Client: The target is an N-acetyltransferase domain-containing protein from Bacillales: MQYQLYEGMPPEDVIEQIMNLYETIFQTSSENIRNKMQKVDRLLVLVALDNGKVVGFKLGYEQGANEFYSCIGGVDSAYRRQGIGSTLMTMQHDTG

The starting antibody Fv, numbered sequentially along its heavy chain (HC) and light chain (LC), is: VH: EVQLVQSGPELKKPGASVKVSCKASGYTFTKYAINWVRQAPGQGLEWMGWINIPIDELTYADDFKGRFVFSLDTSVSTAYLQISSLKAEDTAVYYCERGGSSSNWGQGTLVTVSS VL: DIQVTQSPSSLSASVGDRVTITCITSTDLFGNINWYQQKPGKVPKLLISGASTLQPGVPSRFSGSGSGTDFTLTISSLQPEDVATYYCLQILKLPRTFGQGTKVEIK

Backbone model:
């Protein structure tokens, strides 16, 4: 299991995988969160990868002075209970 | 065409049970959640909870923990709402709704609980 | 739970009037709010998803706007067929929560 941090927008193939996973988990369009990611000043995107496949993600950003928002995260159901969610949360905290 | 077809109206006495069905067609049933929504007569919409089938997650809003049970049979693309120990206050229309980036509603099932 | 306060509870307006309906939430939704229309005796219908995305087949006089905790549904020119109750639904967190509804009538 590999973990990758992006400071800013990830590559398009990674974004598409995050958005697909987002829509499965949250049962809503990813358009709004994708548009928000483009507008924030300090976007942080963490992903968990299994052989190049995004199987987990965690989004965060800063808005205004000194406020960090842990926006949204999710893990592919086939990969749950492997500590991926906890690892992503810890990495986001250490980065922020 | 996505369709959610619900079972017909039910007239029950207090203390009885009811099982409402919601048969889905026109899409991959296991790719979307099924939400349940209640509307008591003359009242607004209440989100009861869902089965998020892709991630095997079952969630009830607080007012619906206990007597309300969601289930499904994927072999016939059908979701179920069972209500036990019926009370007069359970009188309502119960809707199923397919989640996702678009929205499709069942026609609603009127459950009337009257002594 | 995220609280959703919808206003007004009801309104009456003339054909051609601009109508606005507001939902205010207890926390930032990041635009995760939907708007539904329920005509008398009918099932609810999704009009607007994600605060501002107009659903296919919905007339262009409907629009959604807002950010943070404040969201608005606008009907630019009210028509007789728009008589309905309108609901917002926050979809950010479980449990999802509806606003109490706004009944729109023609004078």
């Amino acid at each position: 299991m590999q973990y990758q941090l992006y400071e800013g927008m990830p590559p398009e193939d990674v974004i598409e995988q995050i958005m697909n996973l987002y829509e499965t988990i949250f049962q809503t369009s990813s358009e709004n969160i994708r548009n928000k990611m483009q507008k924030v000043d300090r976007l942080l995107v963490l992903v968990a990868l299994d052989n190049g496949k995004v199987v987990g993600f965690k989004l965060g950003y800063e808005q205004g002075a000194n406020e960090f928002y842990s926006c949204i995260g999710g893990v592919d159901s086939a990969y749950r209970r492997q500590g991926i969610g906890s690892t992503l949360m810890t990495m986001q905290h250490d980065t922020g | 065409e996505v369709q959610l077809v619900q079972s017909g109206p039910e007239l029950k006495k207090p203390g009885a049970s009811v099982k409402v069905s919601c048969k889905a067609s026109g899409y991959t049933f296991t790719k979307y959640a099924i939400n349940w929504v209640r509307q008591a007569p003359g009242q607004g919409l209440e989100w009861m909870g869902w089965i998020n089938i892709p991630i095997d997650e079952l969630t009830y809003a607080d007012d619906f923990k206990g007597r309300f049970v969601f289930s499904l049979d994927t072999s016939v693309s059908t979701a179920y709402l069972q209500i036990s120990s019926l009370k007069a206050e359970d009188t309502a229309v119960y809707y199923c709704e397919r989640g996702g980036s678009s929205s499709n509603w069942g026609q609603g099932t009127l459950v009337t609980v009257s002594s | 739970d995220i609280q959703v306060t919808q206003s007004p509870s009801s309104l009456s307006a003339s054909v051609g009037d601009r109508v606005t309906i507001t939902c205010i939430t207890s926390t930032d939704l990041f635009g995760n709010i939907n708007w539904y229309q329920q005509k008398p005796g009918k099932v609810p219908k999704l009009l607007i998803s994600g605060a501002s995305t107009l659903q296919p087949g919905v007339p262009s006089r409907f629009s959604g706007s807002g950010s943070g905790t404040d969201f608005t549904l606008t009907i630019s020119s009210l028509q007789p067929e728009d008589v309905a109750t309108y609901y917002c639904l926050q979809i950010l967190k479980l449990p999802r929560t509806f606003g109490q509804g706004t009944k729109v009538e023609i004078k």

Consultant: All structures and effects on binding discussed here are computed predictions, not measurements.

Client: What happens in the first trial, LC Leu92 to Met?

Consultant: It is predicted to be neutral. Leucine at this CDR-L3 position has no stable contact, and methionine only grazes target Cys71 and Ile72. The starting design remains the reference, the best design so far.

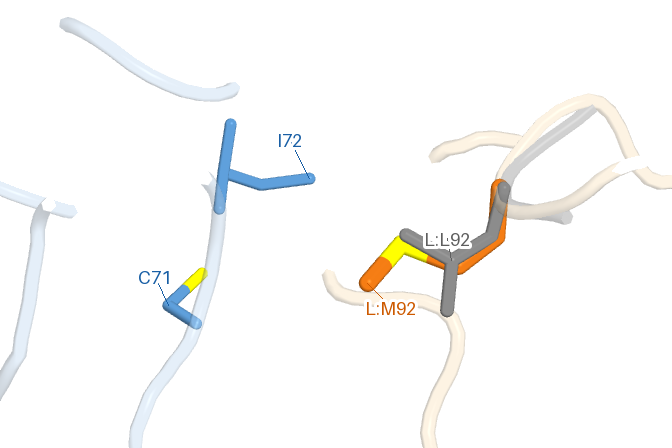
LC Leu92 to Met near target Cys71 and Ile72, with the old side chain gray, the new one orange and target residues blue. Throughout, dashed lines are the polar contacts of just the one model drawn; the text counts only contacts that most of the models share.

Client: What about HC Asn52 to Ile, in CDR-H2?

Consultant: The calculation disfavors it, so asparagine stays. HC Asn52 hydrogen-bonds to the backbone of target Ile25, which an isoleucine side chain cannot do. That may explain the loss, though the variant cannot be placed reliably on the target.

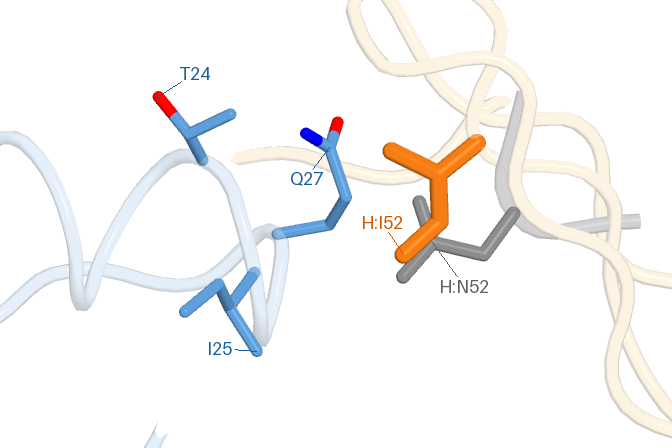
HC Asn52 to Ile, with target Thr24, Ile25 and Gln27.

Client: And HC Gly99 to Ser, in CDR-H3?

Consultant: This is predicted to boost binding and becomes the reference. Glycine hardly reaches target Gln27, whereas serine hydrogen-bonds to it, so a small polar group seems to suit that amide. Elsewhere, HC Asn52 gains a hydrogen bond to the backbone of target Thr24, and LC Asp28 gains a salt bridge with target Lys36 and a hydrogen bond to target Tyr61.

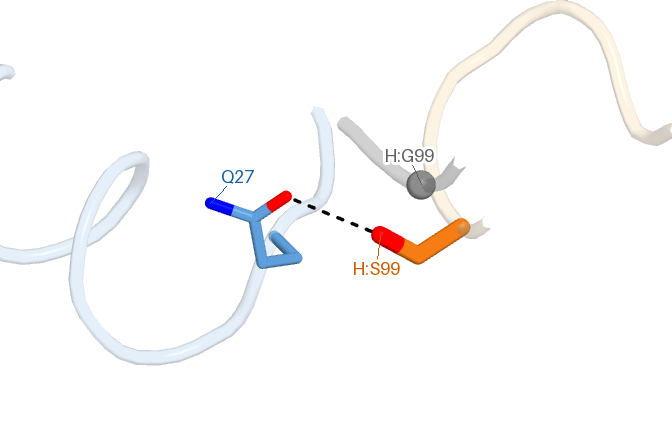
HC Gly99 to Ser, beside target Gln27.

Client: How does LC Phe30 to Ser fare together with LC Leu92 to Tyr?

Consultant: The modelled interaction gets weaker, and neither is kept. LC Phe30, in CDR-L1, rests against target Ile33, Lys36, Tyr61 and Cys71, while LC Leu92 makes only glancing contacts. Serine may give up that packing, or tyrosine may crowd the site, but the variant has no trustworthy pose and the effects cannot be separated.

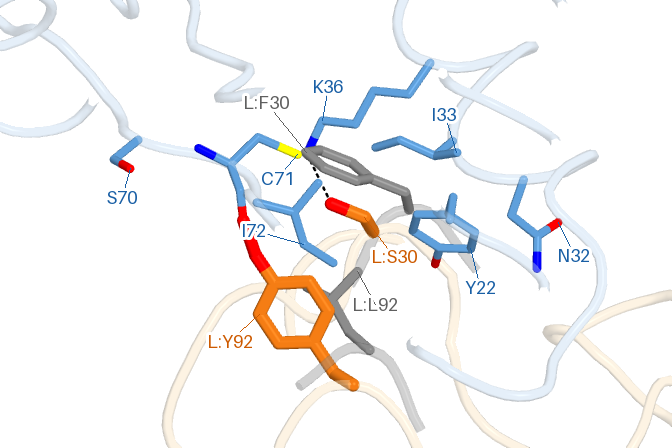
LC Phe30 to Ser and LC Leu92 to Tyr, with target Tyr22, Ile33, Lys36, Cys71 and Ile72.

Client: Suppose HC Ser99 to Gly is combined with LC Gly31 to Ser?

Consultant: That is predicted to diminish binding, so the reference stands. The reversal removes the hydroxyl that bonds to target Gln27, which could be explanation enough. LC Gly31 bonds through its backbone to target Asn32, but the variant's placement is too uncertain to show what serine does there.

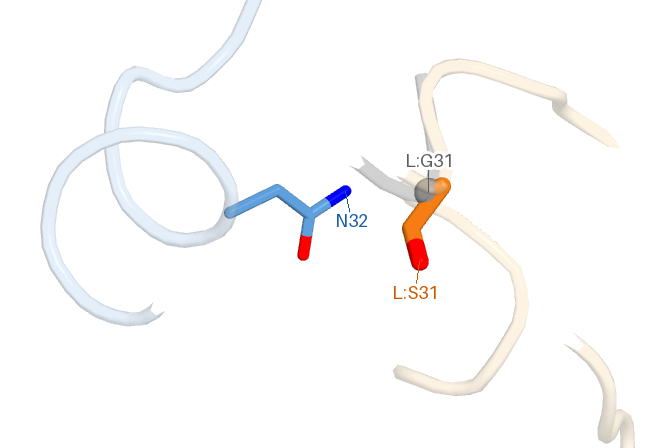
LC Gly31 to Ser, beside target Asn32.

Client: What does LC Asn32 to Gln do in CDR-L1?

Consultant: The modelled interface improves, and glutamine is carried forward. Asparagine only skims the surface here. Glutamine hydrogen-bonds to target Tyr22, target Asn32 and the backbone of target Ser29, and lies against target Ile33. In this setting, the extra methylene apparently brings the amide within reach of those partners.

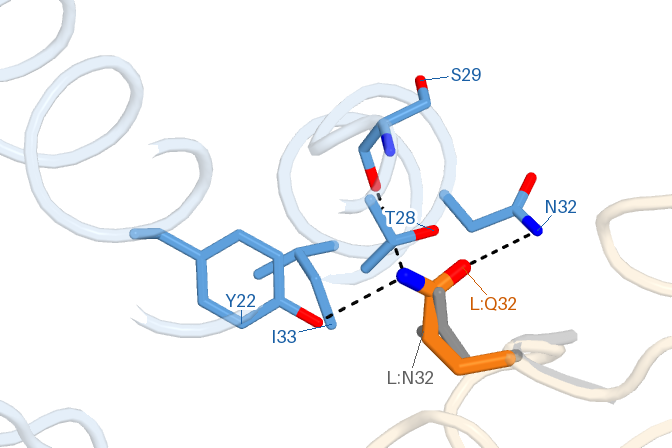
LC Asn32 to Gln, among target Tyr22, Thr28, Ser29, Asn32 and Ile33.

Client: How about HC Asn52 to Pro with LC Arg96 to Gln?

Consultant: The pair is predicted to be strongly deleterious and is discarded. In the reference, HC Asn52 hydrogen-bonds to the backbone of target Thr24 and Ile25, and LC Arg96, in CDR-L3, to that of target Phe26 and Gln27. Proline has no donor and glutamine is shorter than arginine, so both holds may fail. No dependable pose emerges, and neither replacement can be blamed alone.

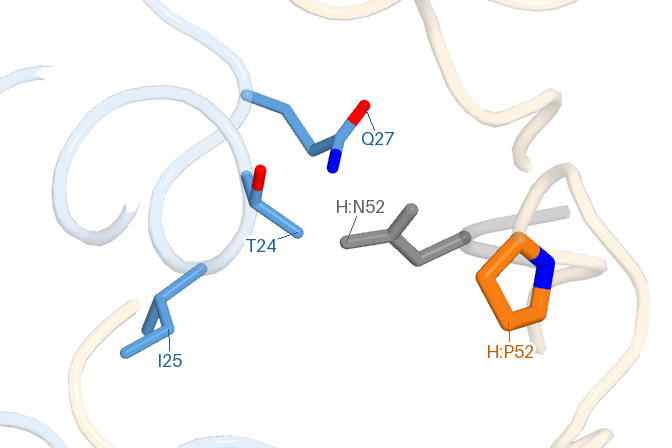
HC Asn52 to Pro, with target Thr24, Ile25 and Gln27.

Client: And LC Gly31 to Asp by itself?

Consultant: The modelled interface deteriorates sharply, so glycine stays. Its backbone bond to target Asn32 disappears, and aspartate finds no lasting partner. LC Asp28 also loses target Lys36 and Tyr61, and HC Ser99 loses target Gln27. New hydrogen bonds from HC Gly100 and LC Thr53 evidently do not compensate. Added bulk or charge may disturb CDR-L1 and shift the binder.

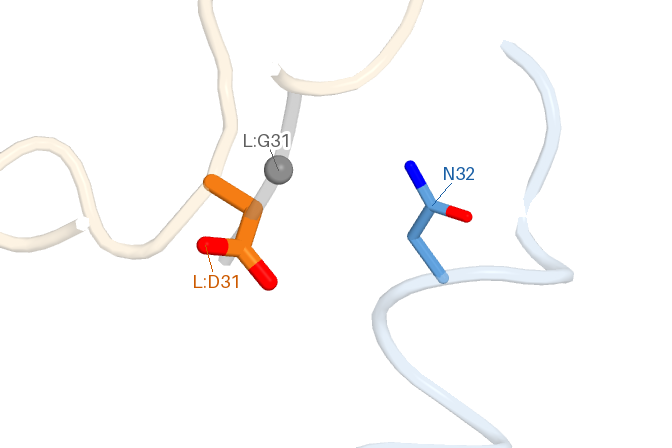
LC Gly31 to Asp, beside target Asn32.

Client: What comes of LC Gly50 to Glu plus LC Lys93 to Thr?

Consultant: The calculation favors the pair, which enters the reference. In CDR-L2, glutamate keeps the backbone bond to target Asn32 and adds a hydrogen bond to target Thr28. In CDR-L3, lysine's packing against target Ile72 gives way to threonine's faint contact with target Phe26. Meanwhile, LC Ile91 loses its packing against target Thr28, and LC Arg96 its bond to the backbone of target Gln27. This trial alone cannot apportion the credit.

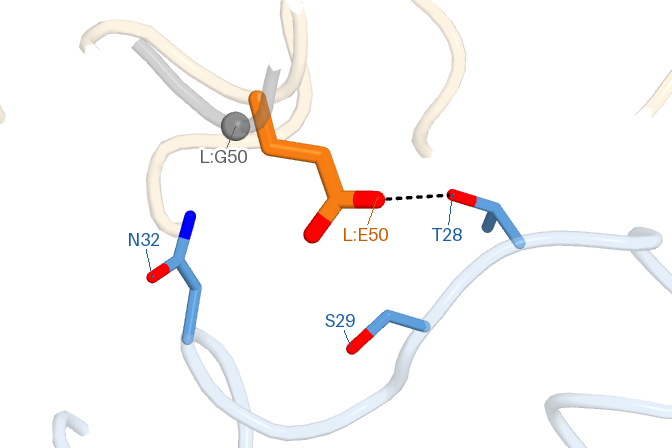
LC Gly50 to Glu, with target Thr28, Ser29 and Asn32.

Client: Then what does the reversal, LC Glu50 to Gly, show?

Consultant: Predicted binding is essentially unchanged, and the reference keeps glutamate. The hydrogen bond to target Thr28 goes, the backbone bond to target Asn32 persists, and the lost contacts of LC Ile91 and LC Arg96 return. This points to LC Thr93 as the source of the preceding gain, although its contacts do not explain why.

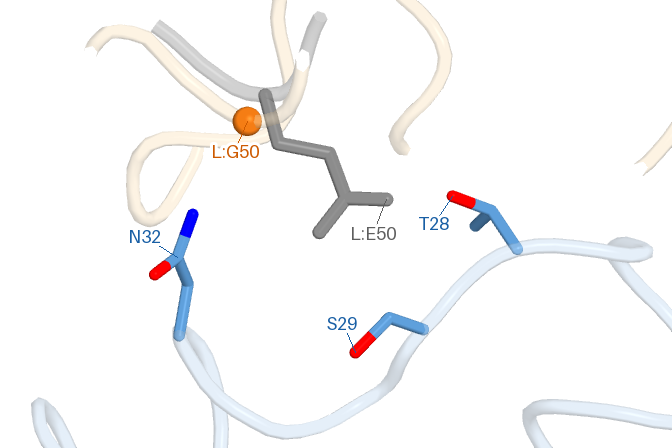
LC Glu50 to Gly, with target Thr28, Ser29 and Asn32.

Client: What about LC Leu92 to Phe alongside LC Arg96 to Met?

Consultant: Together they are predicted to diminish binding, and both are dropped. Phenylalanine extends the packing from target Ile72 to target Ile33 and Cys71, but loses a backbone bond to target Tyr22. Methionine merely brushes target Phe26, where arginine bonded to the backbone. The lost hydrogen bonds plausibly outweigh the packing gained here and elsewhere.

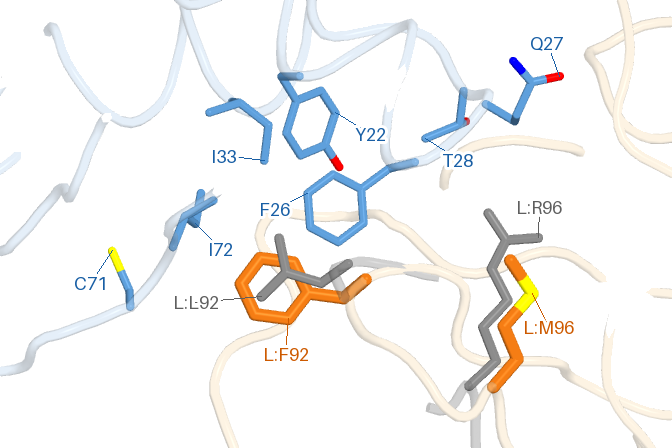
LC Leu92 to Phe and LC Arg96 to Met, with target Tyr22, Phe26, Ile33, Cys71 and Ile72.

Client: How does LC Leu92 to Met behave in the current reference?

Consultant: Again it is predicted to be neutral, so leucine stays. Both residues sit against target Ile72 and bond through their backbone to target Tyr22, as suits hydrophobic side chains of similar size.

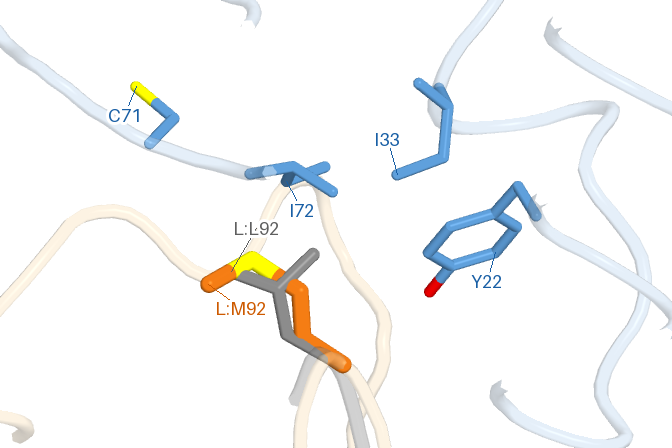
LC Leu92 to Met, with target Tyr22, Ile33, Cys71 and Ile72.

Client: And LC Phe30 to Val with LC Leu92 to Phe?

Consultant: The modelled interaction is about as strong as before, and the reference holds. Valine still meets target Ile33 and Lys36 but no longer reaches target Tyr61, Cys71 or Ile72. The new LC Phe92 covers the latter two, perhaps compensating. Its tolerance here also casts suspicion on LC Arg96 to Met in the earlier pair.

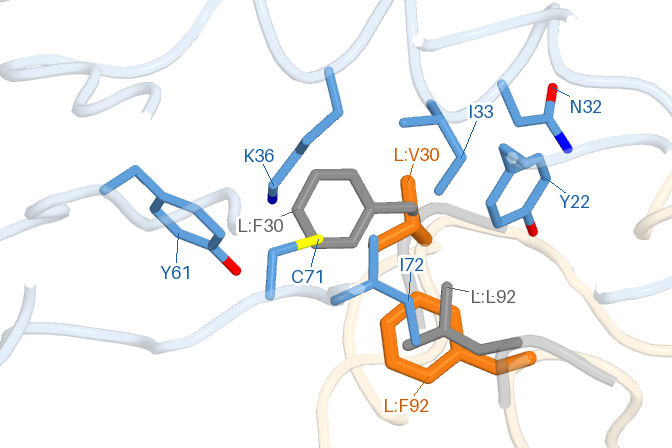
LC Phe30 to Val and LC Leu92 to Phe, with target Ile33, Lys36, Tyr61, Cys71 and Ile72.

Client: In CDR-H2, what follows from HC Trp50 to His and HC Glu57 to Leu?

Consultant: They are disfavored by the calculation and not retained. Histidine keeps tryptophan's contact with target Gln27 but not with target Phe26. Leucine cannot form glutamate's salt bridge with target Arg80 and no longer rests against target Ser77. Hydrogen bonds from HC Ser99 to target Gln27 and LC Gln32 to target Tyr22 vanish too, leaving several possible causes.

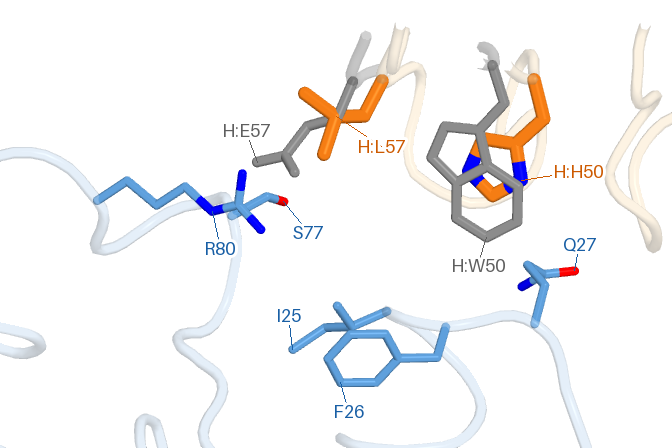
HC Trp50 to His and HC Glu57 to Leu, with target Phe26, Gln27, Ser77 and Arg80.

Client: What about HC Trp50 to Ser alone?

Consultant: The calculation is indifferent to it, so tryptophan remains. Serine gives up the packing against target Phe26 and Gln27, suggesting that the large ring is dispensable. The lost salt bridge thus becomes a likelier cause of the preceding result, though a penalty specific to histidine is possible.

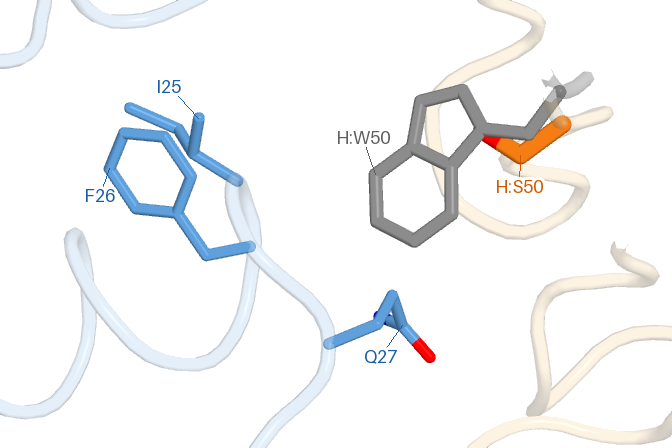
HC Trp50 to Ser, with target Ile25, Phe26 and Gln27.

Client: How do LC Gln32 to Asn and LC Leu92 to Val fare?

Consultant: They are predicted to be beneficial and give the new reference. Asparagine loses the bonds to target Tyr22 and Asn32, but keeps the one to the backbone of target Ser29 and settles against target Thr28. Valine preserves leucine's contacts with target Tyr22 and Ile72. Backbone bonds rearrange: LC Ile91 gains one to target Thr28 and LC Phe30 one to target Asn32, while HC Ala33, LC Gly31 and LC Glu50 lose theirs. Since glutamine was favored earlier, the preference at LC position 32 may depend on its neighbours, or valine may outweigh a cost. Neither replacement is isolated here.

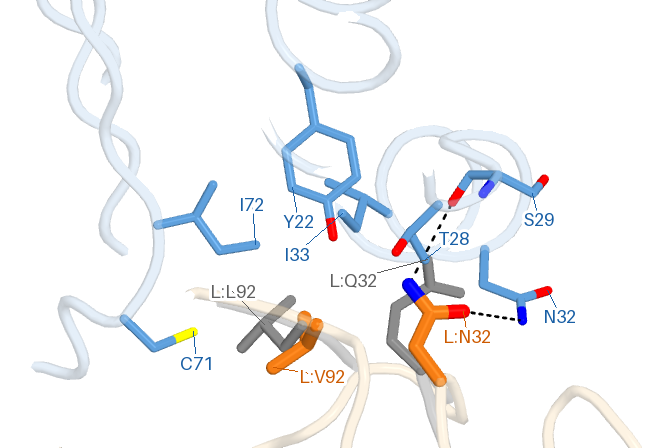
LC Gln32 to Asn and LC Leu92 to Val, with target Tyr22, Thr28, Ser29, Asn32 and Ile72.

Client: Which design is best overall?

Consultant: That last one, with predicted binding far stronger than at the start. It carries HC Gly99 to Ser, LC Gly50 to Glu, LC Leu92 to Val and LC Lys93 to Thr: VH: EVQLVQSGPELKKPGASVKVSCKASGYTFTKYAINWVRQAPGQGLEWMGWINIPIDELTYADDFKGRFVFSLDTSVSTAYLQISSLKAEDTAVYYCERSGSSSNWGQGTLVTVSS VL: DIQVTQSPSSLSASVGDRVTITCITSTDLFGNINWYQQKPGKVPKLLISEASTLQPGVPSRFSGSGSGTDFTLTISSLQPEDVATYYCLQIVTLPRTFGQGTKVEIK

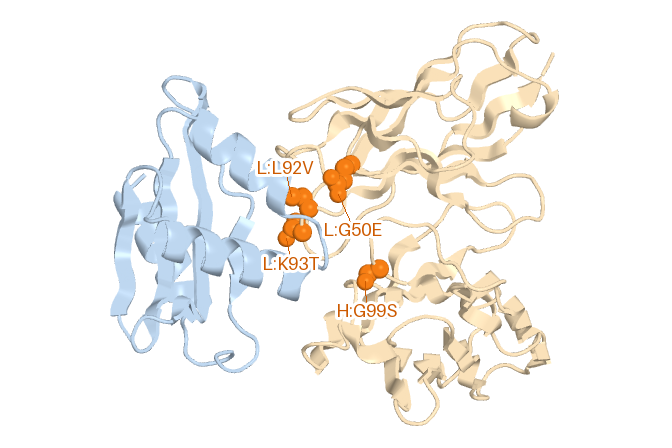
The whole final complex, with the target pale blue, the binder pale orange and side chains that differ from the start as orange spheres.

Client: So what does this target want from a binder?

Consultant: The predictions favor hydrogen bonds along target Thr24 to Thr28, with HC Asn52 and LC Arg96 holding the backbone and a small hydroxyl at HC position 99 meeting target Gln27. They favor hydrophobic cover of target Ile33, Cys71 and Ile72, shared between LC positions 30 and 92, best seen with phenylalanine and valine alongside LC Asn32. Threonine appears preferable to lysine at LC position 93, where it ends up against target Phe26. Acidic LC Asp28 and HC Glu57 complement target Lys36 and Arg80.

Position 50 of each chain tolerates a much smaller residue. The calculations argue against aspartate in place of LC Gly31 and against removing the amide of HC Asn52. Less certainly, because the evidence comes from paired replacements, they also discourage serine at LC position 30 and giving up LC Arg96 or HC Glu57.